Mutating a nanobody against aspartate 1-decarboxylase

The target, aspartate 1-decarboxylase: MRLKILRAKLHQATVTHAALNYHGSLTIDPELMAAVGLHPYEAVTVGNAATGLRGETYVIPGVPGQGQIELNGAMARLGTVGDRLIIMAFADLEPQELPGFKPRVVILDQHNRILEVIDSPPIERAWVDQTPLVDSLGLPSH

The starting nanobody, numbered sequentially along its chain: QVQLVESGGGLVQVGGSLRLSCVVSGSVSDIVTMGWYRQAPGKRREMVADITDDGVAFYAGSVKGRFTISRDNAKKTSYLQMNNVKPEDTGVYYCRLISSKIYWGQGTQVTVSS

Folding the sequences together gives this model.
């Protein structure tokens, strides 16, 4: 029995272009792809935070350093330039592969630069090993 | 504490070859990506190559077919083989790694002369 587990996520990716007259795909800056271990042609689930629409497509690399997040072909119906996306890839894991596994997650700013790398706990510690939110860490409450 | 130590930079003739190495020392968990970035004077730092822990490599268009990135996960080391170098390859080459956060090396100078 295999479980579908979150492997990679680009959180709050800003759409930079949408082109209906193109092959259906999602173009991603290869610096962002490499940061979470996305491969060319890998299947991803894409959610639009503004509309709640979701779709599945494959990823192609764009030009490094330009922050490209481009909705191509039918994917152009998912959103418009400026929309913030959640881009996720999943792994199919056998139960014996779960120990030590953790997802690779980055948060992007509005220019698609890496704002934060999330240091997720491995699966076996994710139940109770929650780090307090930034407000608790960054700002004194007294 | 984590340190990234670059080596192998220096002067190279146009059309020549150079190999850069980056060794990660210290306690670092799960290295996702190792890469090489470069900065020429007056320019932004740009990607040269990145490689994932499962060996998938990404290249800037300007170096594709000339440069090869590789990594040795057991040694926490990445390599950049630079072949057929051009004057525009001149710059400071930085090792970068992504794990729990982003780490940068101090940089190593590569100068291509005619």
């Amino acid at each position: 029995m295999r479980l579908k587990i979150l492997r990679a996520k680009l959180h709050q990716a800003t759409v930079t272009h949408a082109a209906l007259n193109y092959h259906g795909s999602l173009t991603i800056d290869p610096e962002l792809m490499a940061a979470v271990g996305l491969h060319p042609y890998e299947a991803v689930t894409v959610g639009n935070a503004a509309t709640g629409l979701r779709g599945e497509t494959y990823v192609i690399p764009g030009v490094p350093g330009q922050g490209q997040i481009e909705l191509n072909g039918a994917m152009a119906r998912l959103g418009t330039v400026g929309d913030r996306l959640i881009i996720m890839a999943f792994a199919d894991l056998e139960p014996q592969e779960l120990p030590g596994f953790k997802p690779r997650v980055v948060i992007l700013d509005q220019h698609n630069r890496i704002l934060e790398v999330i240091d997720s706990p491995p699966i076996e510690r994710a139940w109770v090993d929650q780090t307090p939110l930034v407000d608790s860490l960054g700002l004194p409450s007294h | 504490q984590v340190q990234l130590v670059e080596s192998g930079g220096g002067l190279v003739q146009v059309g020549g070859s150079l190999r850069l190495s980056c060794v990660v020392s210290g306690s670092v968990s799960d290295i996702v990506t190792m890469g090489w970035y470069r900065q020429a004077p007056g320019k932004r730092r740009e990607m040269v190559a990145d490689i994932t822990d499962d060996g998938v490599a990404f290249y800037a268009g300007s170096v594709k077919g000339r440069f090869t990135i590789s990594r040795d996960n057991a040694k926490k080391t990445s390599y950049l083989q630079m072949n057929n170098v051009k004057p525009e390859d001149t710059g400071v080459y930085y090792c970068r790694l992504i794990s729990s956060k982003i780490y940068w090396g101090q940089g190593t100078q590569v100068t291509v002369s005619s």

Nothing here was measured: every structure and every effect on binding is a model's prediction.

Step 1. The binder takes isoleucine in place of Val56 (CDR2), which touches target His39, and arginine in place of Ser100 (CDR3), which touches target Asp119. Should it carry both, its predicted affinity will fall sharply, so the starting design remains the reference. No reliable complex emerges, although arginine could in principle pair with that aspartate.

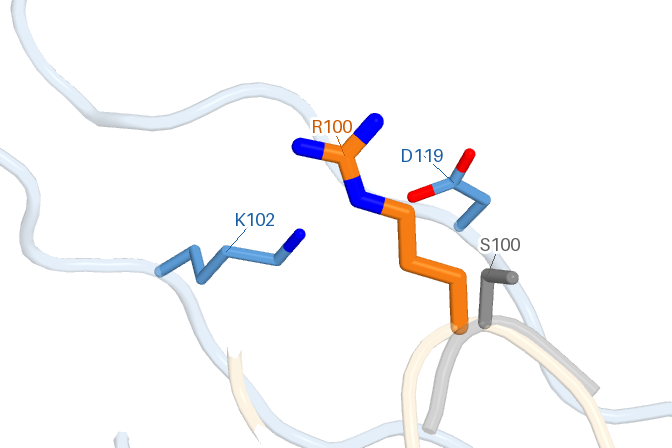
Arginine in place of Ser100 near Lys102 and Asp119, with the old side chain gray, the new one orange and target residues blue. Here and below, any dashes link polar atoms that lie close in one sampled model; the text goes by what most predictions agree on, which may be fewer bonds.

Step 2. Valine in place of Thr33 (CDR1), which hydrogen-bonds to the backbone of target Ala34, comes with lysine in place of Ser100. In simulations, this variant binds far less favorably than the reference and finds no dependable position. Valine cannot make that bond, but a long, positive side chain at 100 is also suspect.

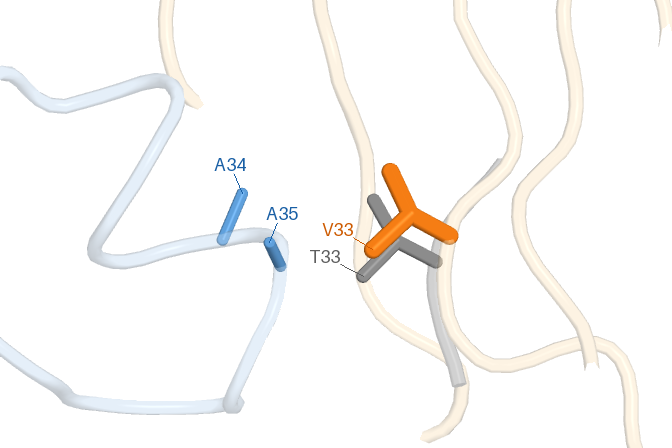
Valine in place of Thr33, with target Ala34 and Ala35.

Step 3. CDR2 receives threonine in place of both Asp54, hydrogen-bonded to target His39, and Phe58, which rests on target Pro30, Met33, Ala34 and Pro40. Relative to the reference, this variant is predicted to bind much worse. Its placement is uncertain; a small polar residue may cover that nonpolar patch poorly.

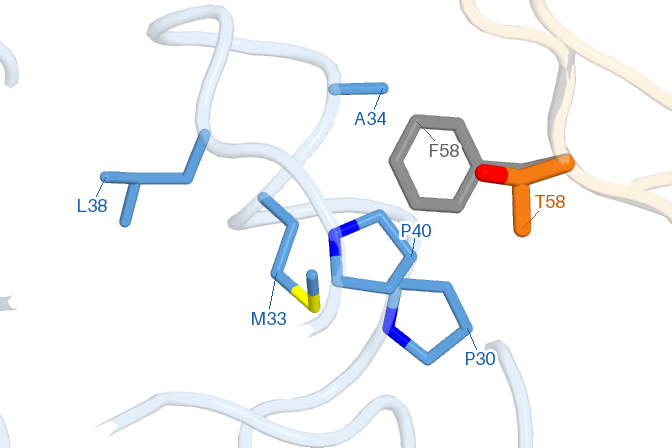
Threonine in place of Phe58, overlaid on the earlier pose, with target Pro30, Met33, Ala34 and Pro40.

Step 4. Isoleucine in place of Val32 (CDR1), which meets target Val36 and Arg104, accompanies serine in place of Thr52 (CDR2), which grazes target Ala34 and Gly37. With these, the binder is expected to bind far less tightly. No convincing complex forms, and the old contacts do not explain why such mild mutations cost so much.

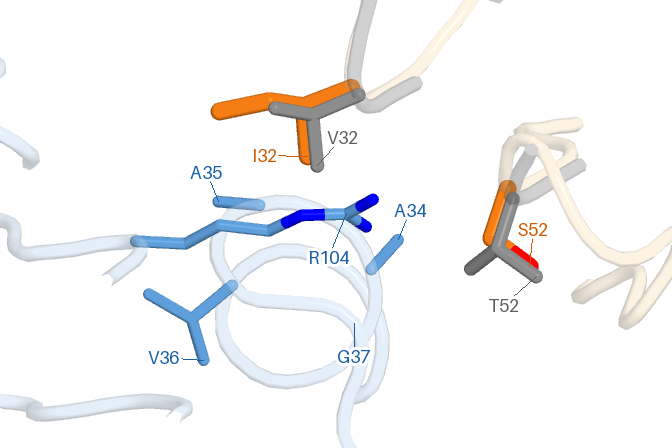
Isoleucine in place of Val32 and serine in place of Thr52, with target Ala34, Val36, Gly37 and Arg104.

Step 5. The binder takes glutamate in place of Asp50 (CDR2), which touches target Ala34, and leucine in place of Phe58. In their presence, predicted binding appears greatly diminished, with no settled binding mode. The longer acid might approach the negative charge of target Glu31.

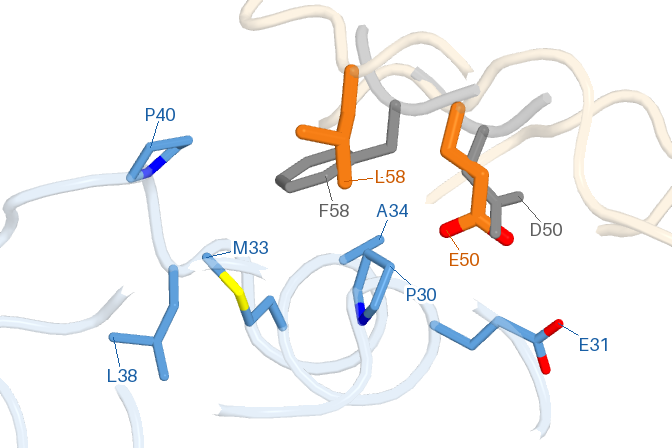
Leucine in place of Phe58 and glutamate in place of Asp50, with target Pro30, Glu31, Ala34 and Pro40.

Step 6. Tryptophan in place of Phe58 joins histidine in place of Tyr59, a CDR2 residue that brushes target Pro64. Against the target, the prediction is a large loss in affinity. The model cannot place this binder reliably; the larger ring may crowd the patch, though histidine could share the blame.

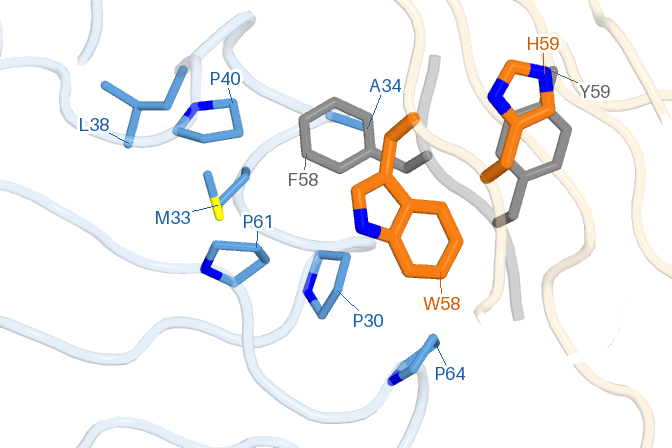
Tryptophan in place of Phe58 and histidine in place of Tyr59, with target Pro30, Ala34, Pro40 and Pro64.

Step 7. Leucine in place of Val56, beside target His39, comes with valine in place of Ile102 (CDR3), which lies against target Ile114 and Val117. Should the binder carry both, its predicted affinity will rise, and this becomes the reference. Leu56 reaches Pro40 as well as His39, while Val102 only skims its partners. Leucine's longer reach plausibly helps, but neither mutation is tested alone.

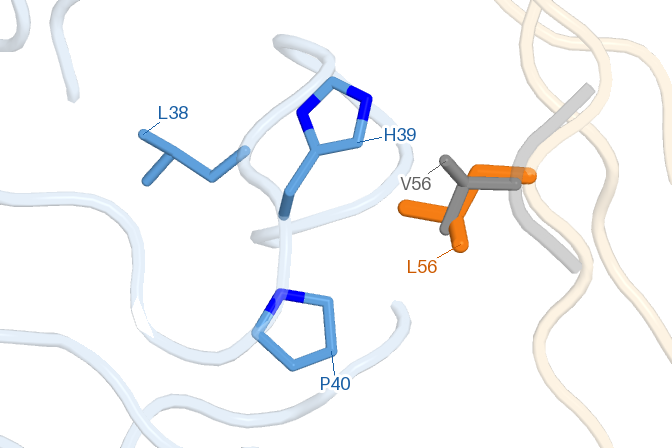
Leucine in place of Val56, with target Leu38, His39 and Pro40.

Step 8. The binder takes alanine in place of Thr52, at the edge of target Ala34, and leucine in place of Phe58, on the patch around target Pro30. In simulations, the variant binds far less favorably than the reference and lacks a trustworthy pose. Trimming both side chains may leave too little surface against Ala34.

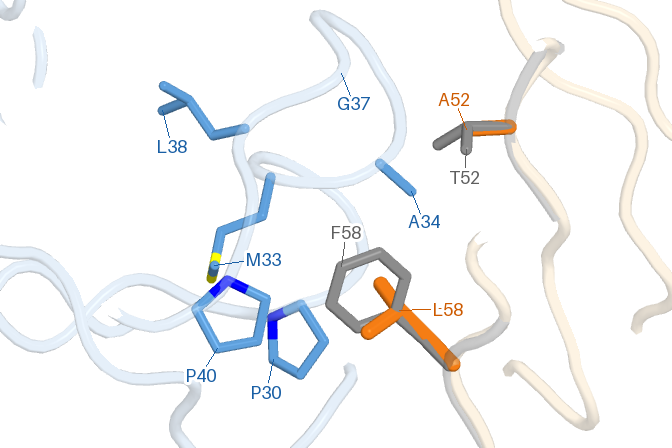
Leucine in place of Phe58 and alanine in place of Thr52, overlaid on the earlier pose, with target Pro30, Ala34, Gly37 and Pro40.

Step 9. Glutamate in place of Asp53 (CDR2), which forms a salt bridge with target Arg104, accompanies threonine in place of Leu56, which covers target His39 and Pro40. Relative to the reference, the variant is predicted to bind much worse, and its position is unresolved. Glutamate keeps the charge but may misplace it, while threonine offers less nonpolar surface.

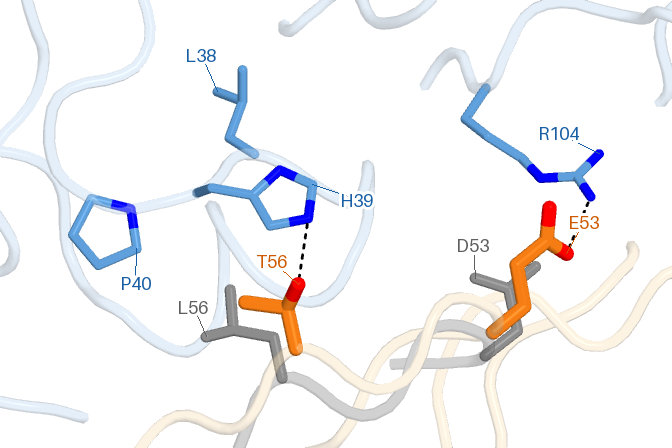
Threonine in place of Leu56 and glutamate in place of Asp53, with target His39, Pro40 and Arg104.

Step 10. Tyrosine in place of Val32, which leans on target Arg104, joins threonine in place of Ala57 (CDR2), which has no lasting target contact. With these, the binder is expected to bind more tightly, and both pass into the reference. Tyr32 still meets Arg104, and Thr57 stays clear. An aromatic ring suits arginine's flat, charged end, a possible but unproven source of the gain.

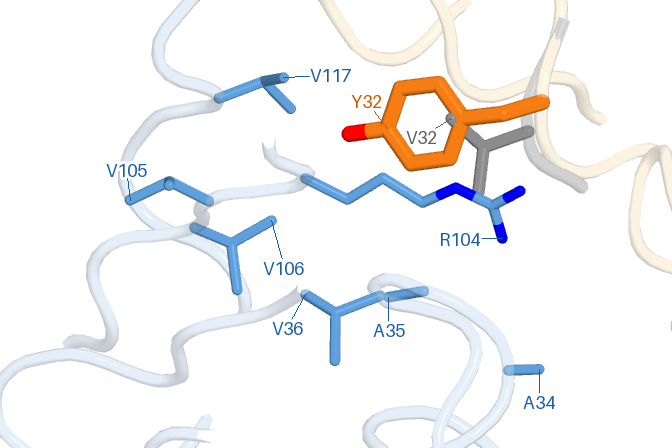
Tyrosine in place of Val32, with target Val36, Arg104 and Val117.

Step 11. The binder takes histidine in place of Leu56, against target His39, and alanine in place of Ser100, against target Asp119. In their presence, predicted binding appears strongly diminished, and no credible complex results. Position 56 may dislike polarity, or the serine hydroxyl may matter.

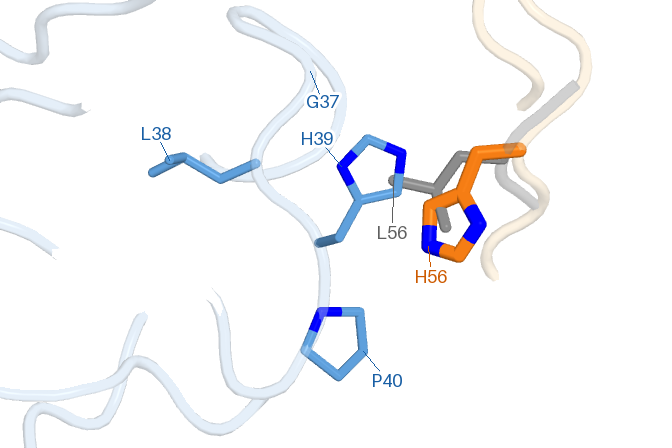
Histidine in place of Leu56, with target His39 and Pro40.

Step 12. Serine goes in place of both Thr52, which lightly touches target Ala34, Gly37 and Arg104, and Leu56, beside target His39. The computed result is a large loss in affinity, with no well-defined pose. Both mutations remove nonpolar surface, which may loosen CDR2.

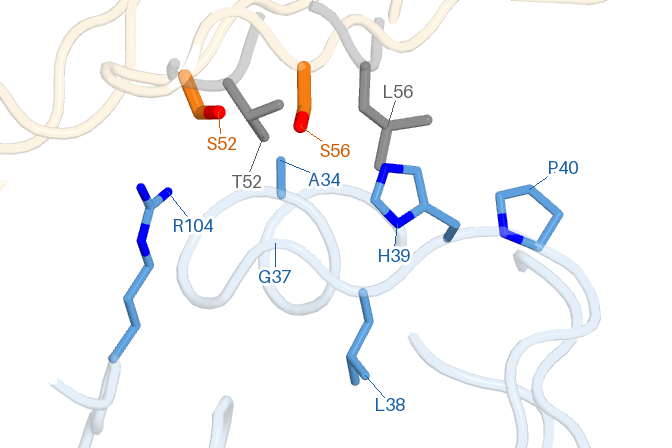
Serine in place of Leu56 and Thr52, with target Ala34, Gly37, His39 and Arg104.

Step 13. Methionine in place of Thr33, still bonded to the backbone of target Ala34, comes with leucine in place of Phe58, still on target Pro30, Met33, Ala34 and Pro40. Should the binder carry both, its predicted affinity will rise, making this the reference. The binder shifts: its Met33 rests on target Ala35, and Leu58 on target Pro30 and Glu31. Binder Tyr32 reaches target Val117 and framework Tyr37 now hydrogen-bonds to Glu31. However, binder Asp50 leaves Ala34, Leu56 leaves His39, and Asp30 nears the like-charged target Asp119. Leu58 appeared in two losing pairs, so its value seems to depend on its partners, perhaps through this shift.

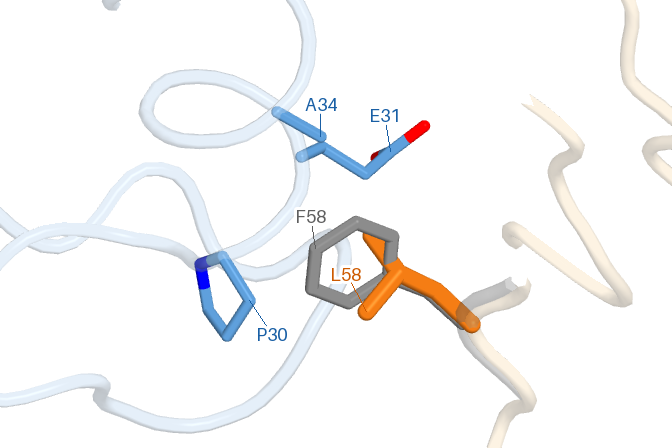
Leucine in place of Phe58, the old binder overlaid on the new pose, with target Pro30, Glu31 and Ala34.

Step 14. Glycine in place of Tyr32, which touches target Arg104 and Val117 and hydrogen-bonds to Asp119, accompanies phenylalanine in place of Leu58, beside target Pro30 and Glu31. In simulations, the variant binds far less favorably than the reference. Phe58 adds target Ala34 and Pro64, but Gly32 holds nothing steadily. Binder Asp30 loses its salt bridge to target Lys102, and Tyr37 its bond to Glu31. Removing the tyrosine is the likelier cause.

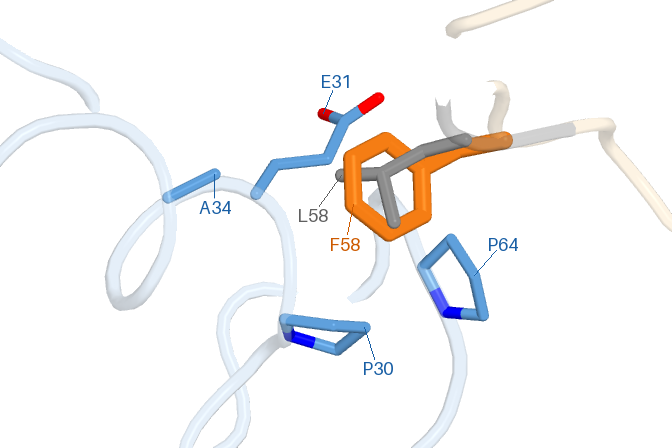
Phenylalanine in place of Leu58, with target Pro30, Glu31, Ala34 and Pro64.

Step 15. CDR3 takes asparagine in place of Arg96, salt-bridged to target Glu31, and histidine in place of Ser100, whose backbone hydrogen-bonds to that of target Val117. Relative to the reference, the variant is predicted to bind worse. Asn96 loses touch with the target, and His100 lies against Asp119 without the backbone bond. Binder Asp30 also parts from Lys102, and Tyr32 from Val117. The lost polar links probably outweigh the new contact.

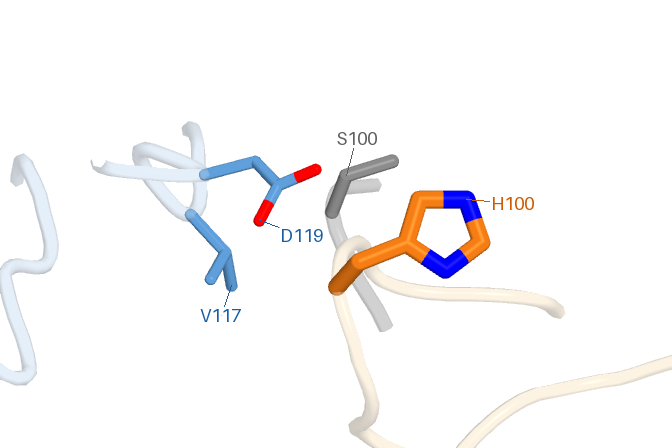
Histidine in place of Ser100, with target Val117 and Asp119.

Step 16. Arginine in place of Asp50, now close to the like-charged target Glu31, joins leucine in place of Asp53, salt-bridged to target Arg104. With these, the binder is expected to bind far less tightly, and no reliable arrangement is found. Arginine might relieve the repulsion, but its bulk or the lost salt bridge could cost more.

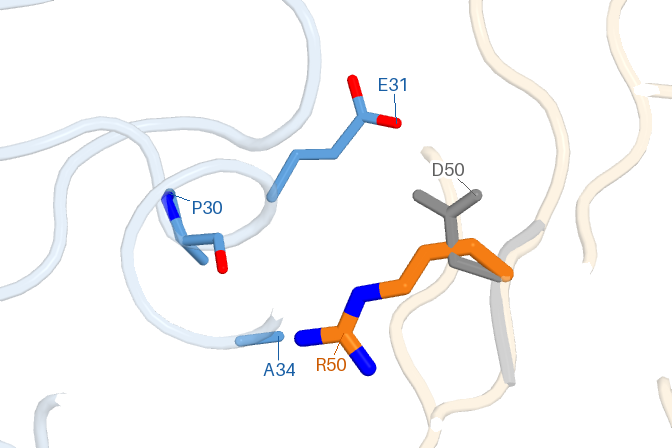
Arginine in place of Asp50, overlaid on the earlier pose, with target Pro30, Glu31 and Ala34.

Step 17. The binder takes phenylalanine in place of its Met33, on target Ala35, and methionine in place of Tyr59, which grazes target Pro64. In their presence, predicted binding appears greatly diminished. Phe33 touches target Glu31, Ala34 and Ala35, Met59 still skims Pro64, and binder Thr52 loses its packing on Ala34. The rigid ring may fit this helix less well than flexible methionine, despite touching more of it.

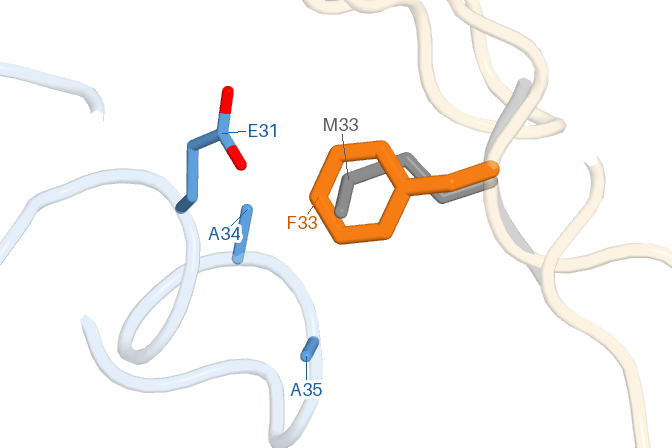
Phenylalanine in place of Met33, with target Glu31, Ala34 and Ala35.

The best design comes from step 13 and is predicted to bind far better than the start. It carries the mutations Tyr32, Met33, Leu56, Thr57, Leu58 and Val102.

Its sequence: QVQLVESGGGLVQVGGSLRLSCVVSGSVSDIYMMGWYRQAPGKRREMVADITDDGLTLYAGSVKGRFTISRDNAKKTSYLQMNNVKPEDTGVYYCRLISSKVYWGQGTQVTVSS

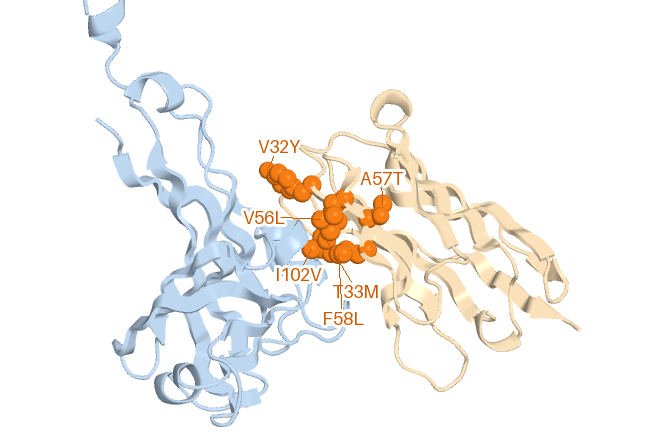
The final complex, with the target pale blue, the binder pale orange and the mutated side chains as orange spheres.

On the target's helix, the predictions favor nonpolar cover: binder Met33 on Ala35, Thr52 on Ala34 and Leu58 on Pro30. Target Glu31 is met by a salt bridge from binder Arg96, a hydrogen bond from Tyr37 and packing from Met47.

Along the target's strands, they favor tyrosine at binder position 32, spanning Arg104, Val117 and Asp119, and aspartates at 53 and 30, paired with target Arg104 and Lys102. Binder Ser100 makes a backbone bond to Val117, while the aliphatic Ile98 and Val102 cover Ile114.

The predictions argue against replacing binder Thr52, Asp53, Arg96 or Ser100, and against glycine at 32, phenylalanine at 33 or polar residues at 56. All these were tried only in pairs, so each warning is provisional. Neither extra contacts nor a seemingly complementary charge guarantees a predicted gain.